Researcher: The binder covers one face of a target helix, along with neighbouring strands and loops, on a bacterial putative Se/S carrier protein-like domain-containing protein.

The target sequence is: MEYLLTFPNTHYAVQAEQVLLVRKVAVRAFTLPPSLTDGCGIGLLINEAEITHSVCFLEEAKVRVASIFSVKNDLGERRYQLWSP

The starting minibinder, 87 residues long, is: SPSDAEIERFIQRLIEQLEREYQEVAREQAGEPAEKIERKFYLVNRMIGLLDRLGEKLKEAPPGEKREMMRLIGEFVDQFIRDLKAN

Here is the predicted structure of the unmutated complex.
């Protein structure tokens, strides 16, 4: 299972990726489906093992996250579910 | 489906656009505090790195999804430039 972070604007997305890369989080940039892009059309995918400390790192750096979704592949379909830490 | 070479050219064009737009912003906002311009330079360099990584992801994407992903990446760059100018 993976987690998808979305951002209010492009500057937060860019800052977030940098913060996580510096902390050695295995973060991957990902283009968002239109239904998930209320602010910025690029999101970050993070493995389940790293989501909790990644959220902490972003909070410490004062980087705003818009939403977090859990991402599952179910019967060959990718499913997004709103998630709260 | 776009080739790896087409994708690389697309990403390089976006990087060149970012560099031109940053230079224009830096000139137009030369009266702003130096820290503000330095922060924008920092963000542009991070964005260039992000574009390189998105380019690699784009090469690995399913062939039918690549053009839409390129369109979305282009829109992301356009919005980033607007945000640089507005802030």
């Amino acid at each position: 299972m993976e987690y998808l972070l979305t951002f209010p604007n492009t500057h937060y997305a860019v800052q977030a990726e940098q913060v996580l890369l510096v902390r050695k989080v295995a973060v991957r940039a990902f283009t968002l489906p239109p239904s998930l892009t209320d602010g910025c059309g690029i999101g970050l995918l993070i493995n389940e093992a790293e989501i909790t400390h990644s959220v902490c790192f972003l909070e410490e750096a004062k980087v705003r996250v818009a939403s977090i979704f859990s991402v599952k592949n179910d019967l060959g379909e990718r499913r997004y579910q709103l998630w709260s830490p | 489906s776009p080739s790896d070479a087409e994708i690389e050219r697309f990403i390089q064009r976006l990087i060149e656009q970012l560099e031109r737009e940053y230079q224009e912003v830096a000139r137009e906002q030369a009266g702003e505090p130096a820290e503000k311009i330095e922060r924008k330079f920092y963000l542009v360099n991070r964005m260039i790195g992000l574009l390189d990584r998105l380019g690699e992801k784009l090469k690995e994407a399913p062939p039918g999804e690549k053009r839409e992903m390129m369109r979305l990446i282009g829109e992301f760059v356009d919005q980033f430039i607007r945000d640089l100018k507005a802030n």

Modeller: The binder meets that surface with its second and third helices. Every structure and binding effect we discuss is computed rather than measured.

Researcher: Is the binder swap D83A likely to gain or lose affinity?

Modeller: It is predicted to lose a great deal. Asp83, on helix 3, hydrogen-bonds to target Thr10 and rests against target His11. Alanine's methyl group cannot make that bond, which may be why no reliable pose emerges. The start remains the current lead.

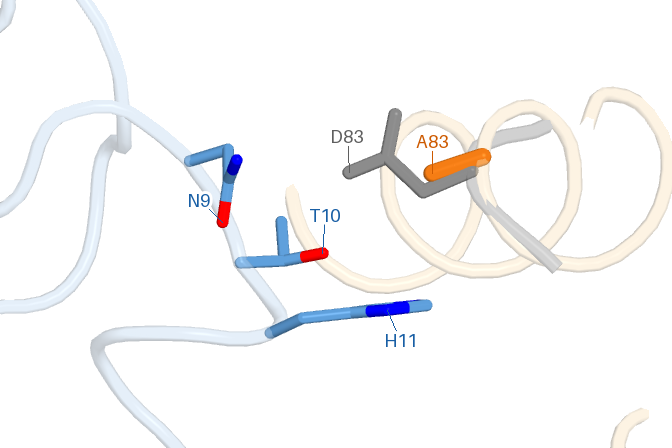
D83A overlaid on the earlier pose, with the old side chain gray, the new one orange, and target Asn9, Thr10 and His11 blue. In every panel, a dashed line is a polar contact in that particular model; the text goes by what most predictions agree on, which may be fewer bonds.

Researcher: Does R46K tend to improve or spoil binding?

Modeller: It spoils predicted binding badly. Arg46, on helix 2, lies against target Val14 and Gln18 and hydrogen-bonds to the latter. Lysine stays positive but gives no convincing complex, so charge alone seems insufficient.

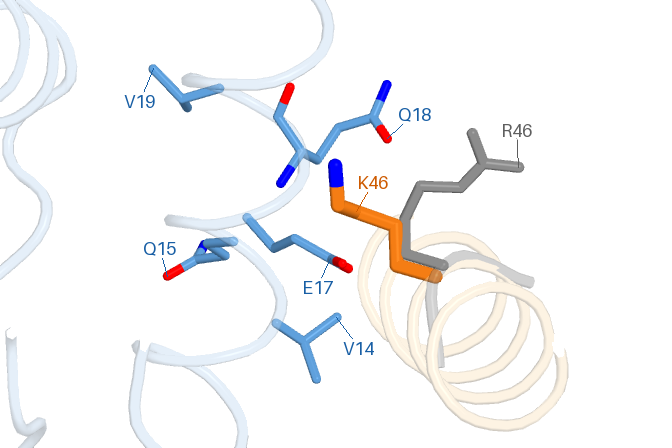
R46K on the earlier pose, near target Val14 and Gln18.

Researcher: What do L72F and L84K together do to binding?

Modeller: They are predicted to weaken it sharply, leaving the pose uncertain. On helix 3, Leu72 contacts target Thr31, while Leu84 grazes target His11. Either the bulky ring or the new charge could be responsible.

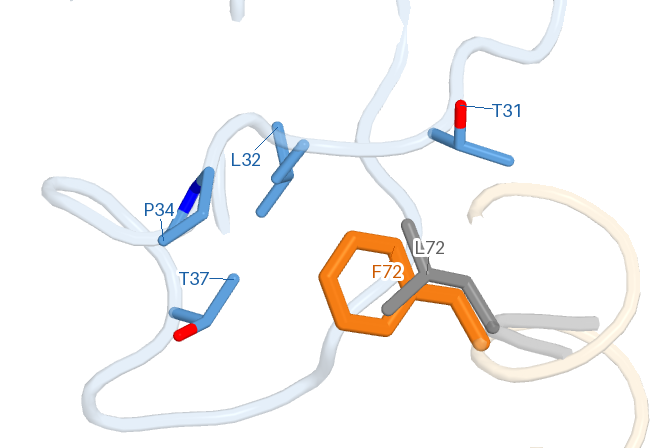
L72F near target Thr31, Leu32 and Pro34.

Researcher: Is R46I with L84Y likely to gain or lose affinity?

Modeller: A large loss is predicted, with no settled placement. Branched isoleucine gives up Arg46's hydrogen bond to target Gln18, and tyrosine adds bulk near target His11. This step cannot separate their effects.

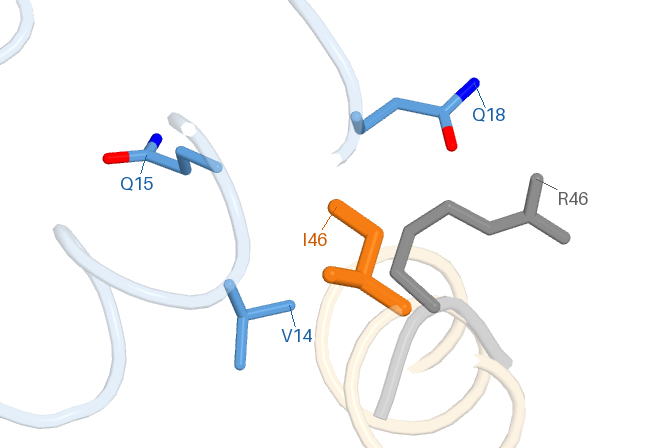
R46I on the earlier pose, beside target Val14, Gln15 and Gln18.

Researcher: Does I73P improve or spoil binding?

Modeller: It is expected to spoil it severely. Ile73 only brushes target Thr31, yet the variant has no dependable pose. Proline lacks the backbone NH that helices use for hydrogen bonding, so it probably disrupts helix 3.

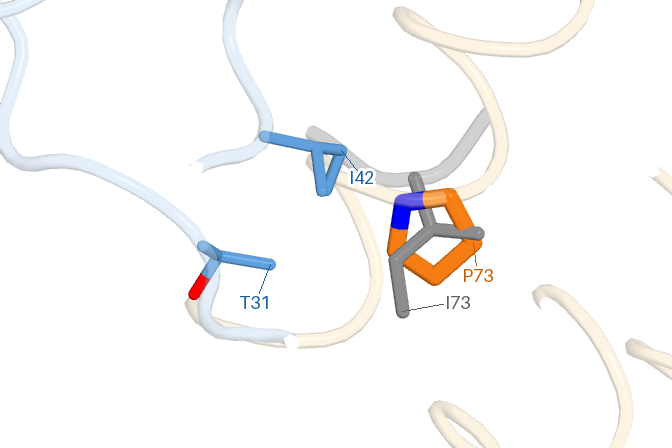
I73P on the earlier pose, near target Thr31 and Ile42.

Researcher: What does Y42L with R53H do?

Modeller: It weakens predicted binding and leaves the placement unclear. On helix 2, Tyr42 hardly reaches target Gln18, whereas Arg53 forms a salt bridge with target Glu17 and touches target Leu21. Shorter, mostly neutral histidine would probably lose that bridge, though either swap may contribute.

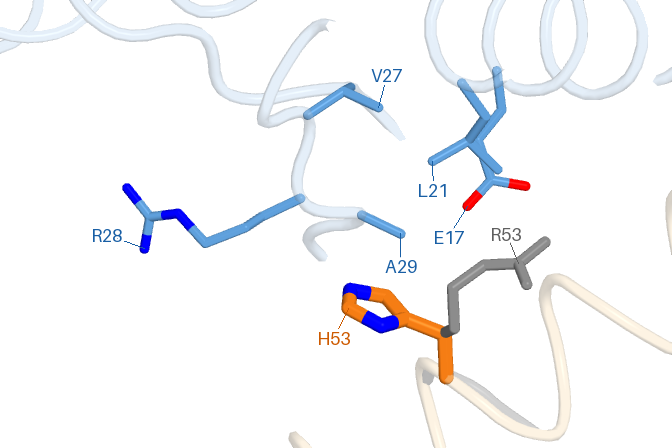
R53H on the earlier pose, near target Glu17 and Leu21.

Researcher: Would L43P gain or lose affinity?

Modeller: It is predicted to lose heavily, with no clear bound arrangement. Leu43 sits against target His11 and Gln15. Proline offers less surface for packing and may kink helix 2.

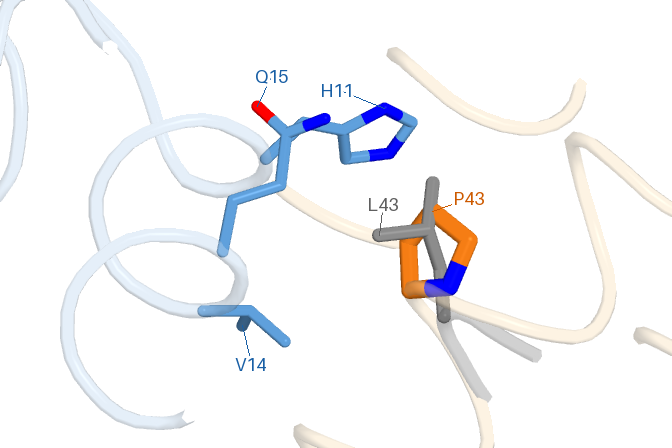
L43P on the earlier pose, beside target His11 and Gln15.

Researcher: Does L50M tend to improve or spoil binding?

Modeller: It improves modelled binding. Leu50, on helix 2, contacts target Glu17; methionine keeps that contact and also reaches target Val14 and Ala29. Its longer, flexible chain seems to fit the nonpolar surface between the target's helix and strand. This variant becomes the current lead.

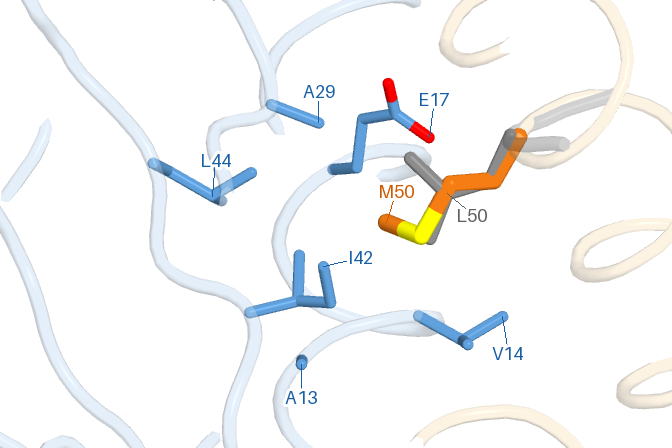
L50M among target Val14, Glu17 and Ala29.

Researcher: What does adding M69Y and D83S to that lead do?

Modeller: It greatly weakens predicted binding, and the pose is unresolved. Met69, on helix 3, skims target Thr31. In this lead, Asp83 hydrogen-bonds to both the backbone and side chain of target Thr10. Small, neutral serine may be a poor substitute, but the tyrosine could also interfere.

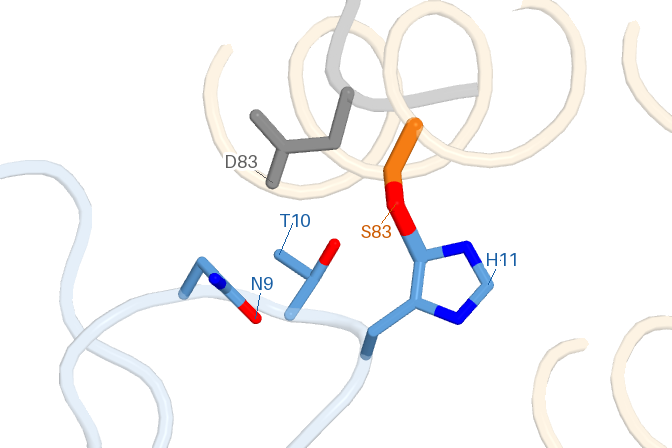
D83S beside target Asn9, Thr10 and His11.

Researcher: Is R53K with L54M likely to gain or lose affinity?

Modeller: A steep loss is predicted, without a trustworthy pose. Arg53 pairs with target Glu17, and neighbouring Leu54 nestles against target Ala29 and Ile42. The swaps preserve charge and hydrophobicity respectively, suggesting that shape matters at one or both positions.

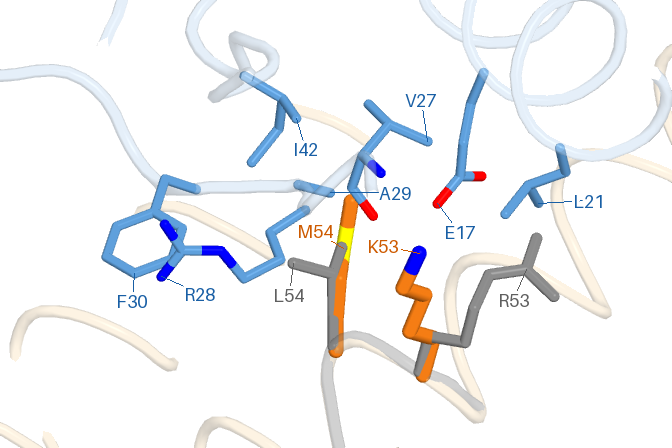
R53K and L54M on the earlier pose, near target Glu17, Leu21, Ala29 and Ile42.

Researcher: Does F80A improve or spoil binding?

Modeller: It spoils computed binding badly, and no firm placement remains. Phe80, on helix 3, covers target Thr10, His11 and Val14. Removing its ring probably leaves a hollow in the interface.

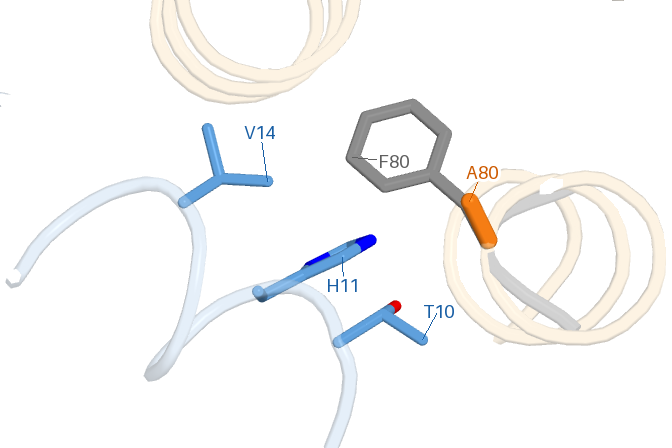
F80A on the earlier pose, facing target Thr10, His11 and Val14.

Researcher: What does D83V do to binding?

Modeller: It is predicted to weaken it greatly. Valine is close to aspartate in size, but its side chain cannot hydrogen-bond to target Thr10. That may explain the lack of a credible pose.

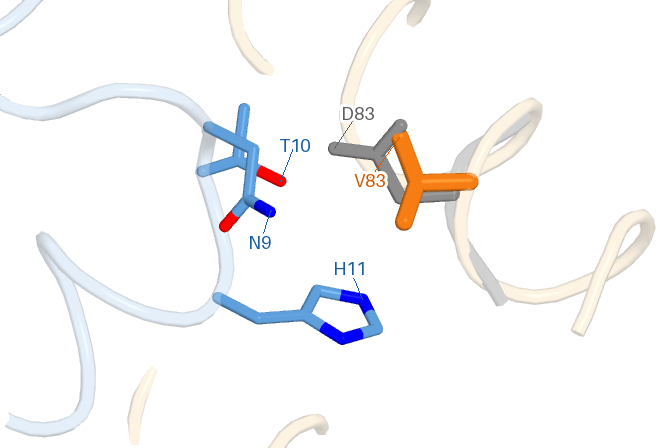
D83V on the earlier pose, near target Thr10 and His11.

Researcher: Would D83L gain or lose affinity?

Modeller: The expected loss is large, and the placement doubtful. Leucine branches where aspartate does, but would offer target Thr10 methyl groups in place of oxygens. A similar outline apparently cannot replace the polar chemistry.

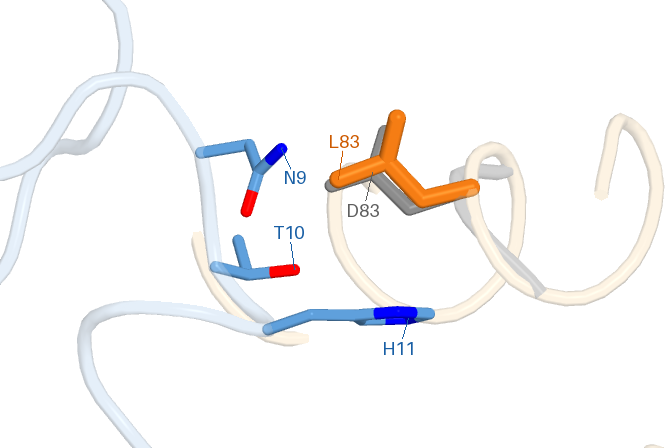
D83L on the earlier pose, beside target Asn9, Thr10 and His11.

Researcher: Do E75G and F76N together tend to improve or spoil binding?

Modeller: They spoil it severely in the prediction, with no well-defined complex. Phe76 lies against target Thr10, Cys40 and Ile42, a patch that small, polar asparagine probably covers poorly. Binder Glu75 has no consistent target contact, but glycine could loosen helix 3, so the blame may be shared.

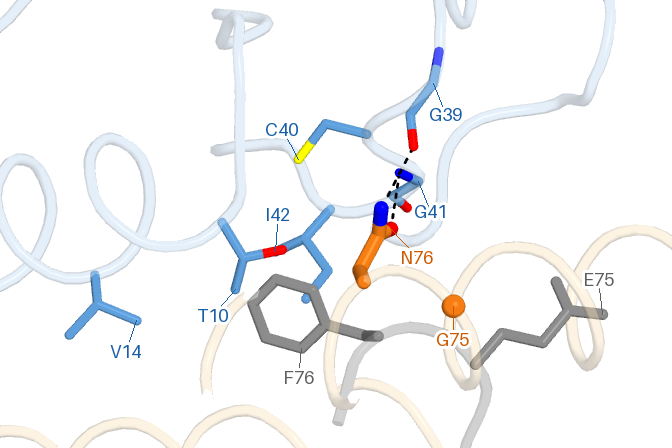
F76N and E75G, with target Thr10, Cys40 and Ile42.

Researcher: What does L72Y do?

Modeller: It weakens predicted binding. Tyrosine retains leucine's contact with target Thr31 and adds one with target Pro34, so the contacts don't explain the decline. The current lead still carries only L50M.

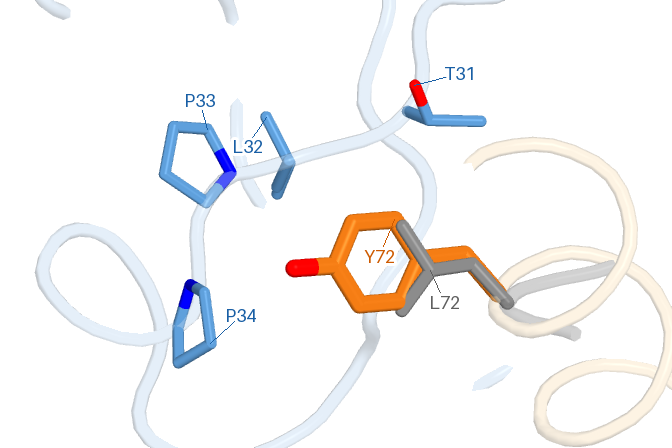
L72Y beside target Thr31 and Pro34.

Researcher: Is D83E likely to gain or lose affinity?

Modeller: It is predicted to gain a great deal. Glutamate keeps aspartate's hydrogen bonds to target Thr10, adds one to the backbone of target His11, and packs along target Asn9, Thr10 and His11. The extra methylene plausibly brings the carboxylate closer to the free backbone NH groups at the start of the target helix. Binder Leu43 also picks up a contact with target Gln15. D83E joins L50M in the current lead.

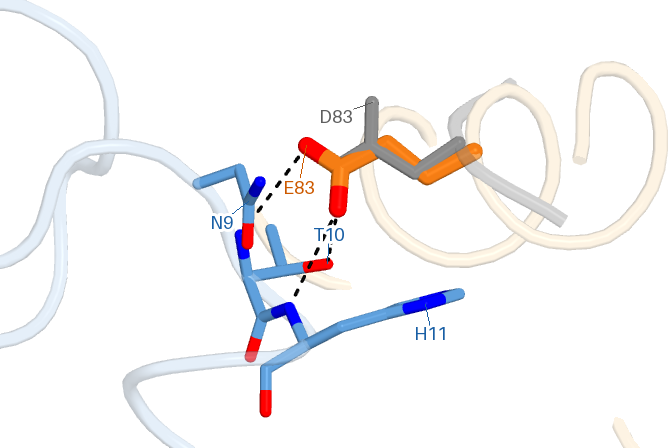
D83E against target Asn9, Thr10 and His11.

Researcher: Does L54V improve or spoil binding?

Modeller: It is expected to spoil it badly, leaving no reliable pose. Leu54 reaches target Ala29 and Ile42 on the strands. Valine is shorter and less comfortable in a helix, and either property could hurt.

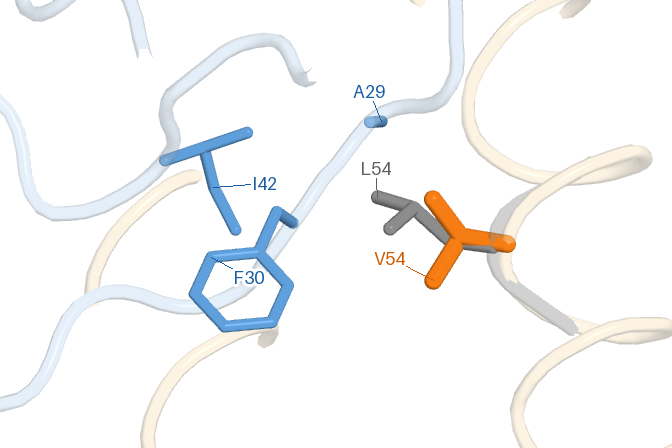
L54V on the earlier pose, near target Ala29 and Ile42.

Researcher: What do M47W and M50Y do together?

Modeller: They sharply weaken modelled binding, and the binder cannot be placed with certainty. Both methionines touch target Val14 from helix 2, and Met50 also meets target Glu17. Rigid aromatic rings may overcrowd this space, though neither swap is tested alone.

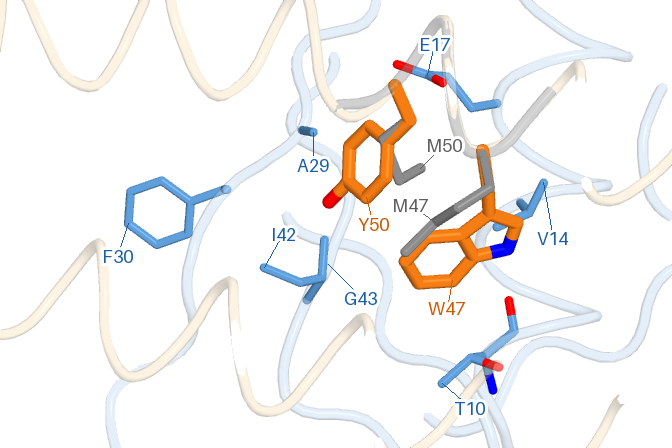
M50Y and M47W on the earlier pose, around target Val14, Glu17 and Ala29.

Researcher: Is R46L with K57Q likely to gain or lose affinity?

Modeller: It is predicted to gain. Leu46 gives up arginine's hydrogen bond to target Gln18 but packs against target Val14, Gln18 and now Gln15. Further along helix 2, Lys57 sits close to the similarly charged target Arg28. Neutral Gln57 keeps that packing, presumably without the repulsion, and hydrogen-bonds to the backbone of target Ala29. Elsewhere, binder Arg39 gains a hydrogen bond to target Gln15, while binder Phe80 loses contact with target Val14. Neither swap can take sole credit, and both enter the current lead.

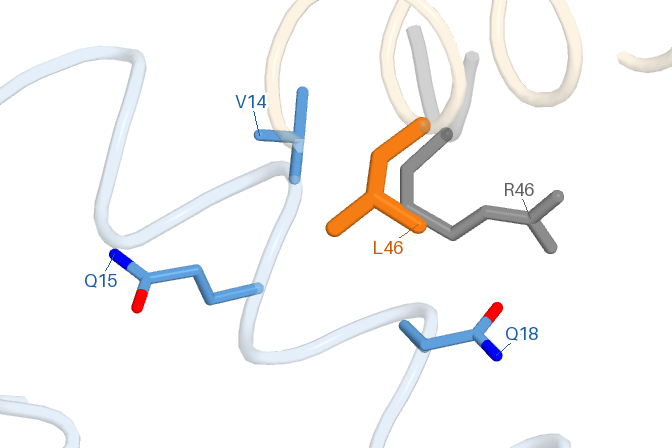
R46L beside target Val14, Gln15 and Gln18.

Researcher: Which design comes out best overall?

Modeller: The one carrying R46L, L50M, K57Q and D83E. It ranks far above the start, and its interface is predicted with confidence.

Its sequence is: SPSDAEIERFIQRLIEQLEREYQEVAREQAGEPAEKIERKFYLVNLMIGMLDRLGEQLKEAPPGEKREMMRLIGEFVDQFIRELKAN

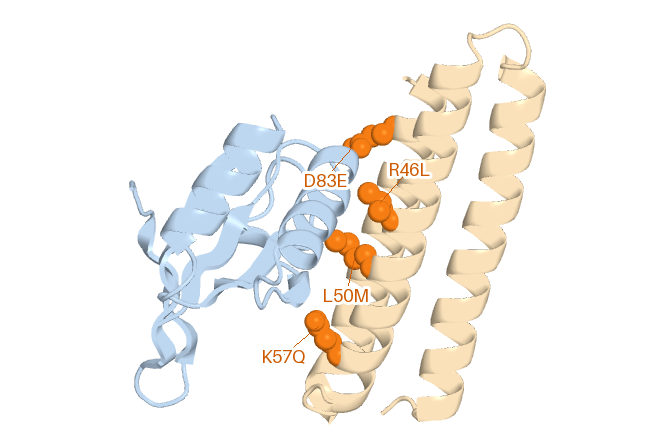
The whole final complex, with the target pale blue, the binder pale orange, and side chains that differ from the start as orange spheres.

Researcher: What does this target want from a binder?

Modeller: On binder helix 3, the predictions favor glutamate at 83, hydrogen-bonding to target Thr10 and His11. Aspartate ranks well below it, and alanine, valine and leucine fall far below aspartate. Nearby, they favor keeping the rings of binder Phe80 and Phe76 over target Thr10 and its surroundings, although only Phe80 is changed in isolation.

On helix 2, they favor flexible methionine at 50 against target Val14 and Glu17, and leucine at 54 against target Ala29 and Ile42. The best design also retains Leu43 and Met47 for packing, and Arg53 opposite the target's acidic Glu17. Leucine at 46 and neutral glutamine at 57, the latter beside target Arg28, are supported as a pair.

The predictions disfavor proline within either contact helix, lysine at 46, valine at 54, alanine at 80, tyrosine at 72, and large aromatics at 47 and 50 together. Even among chemically similar side chains, reach and shape appear to decide what suits this surface.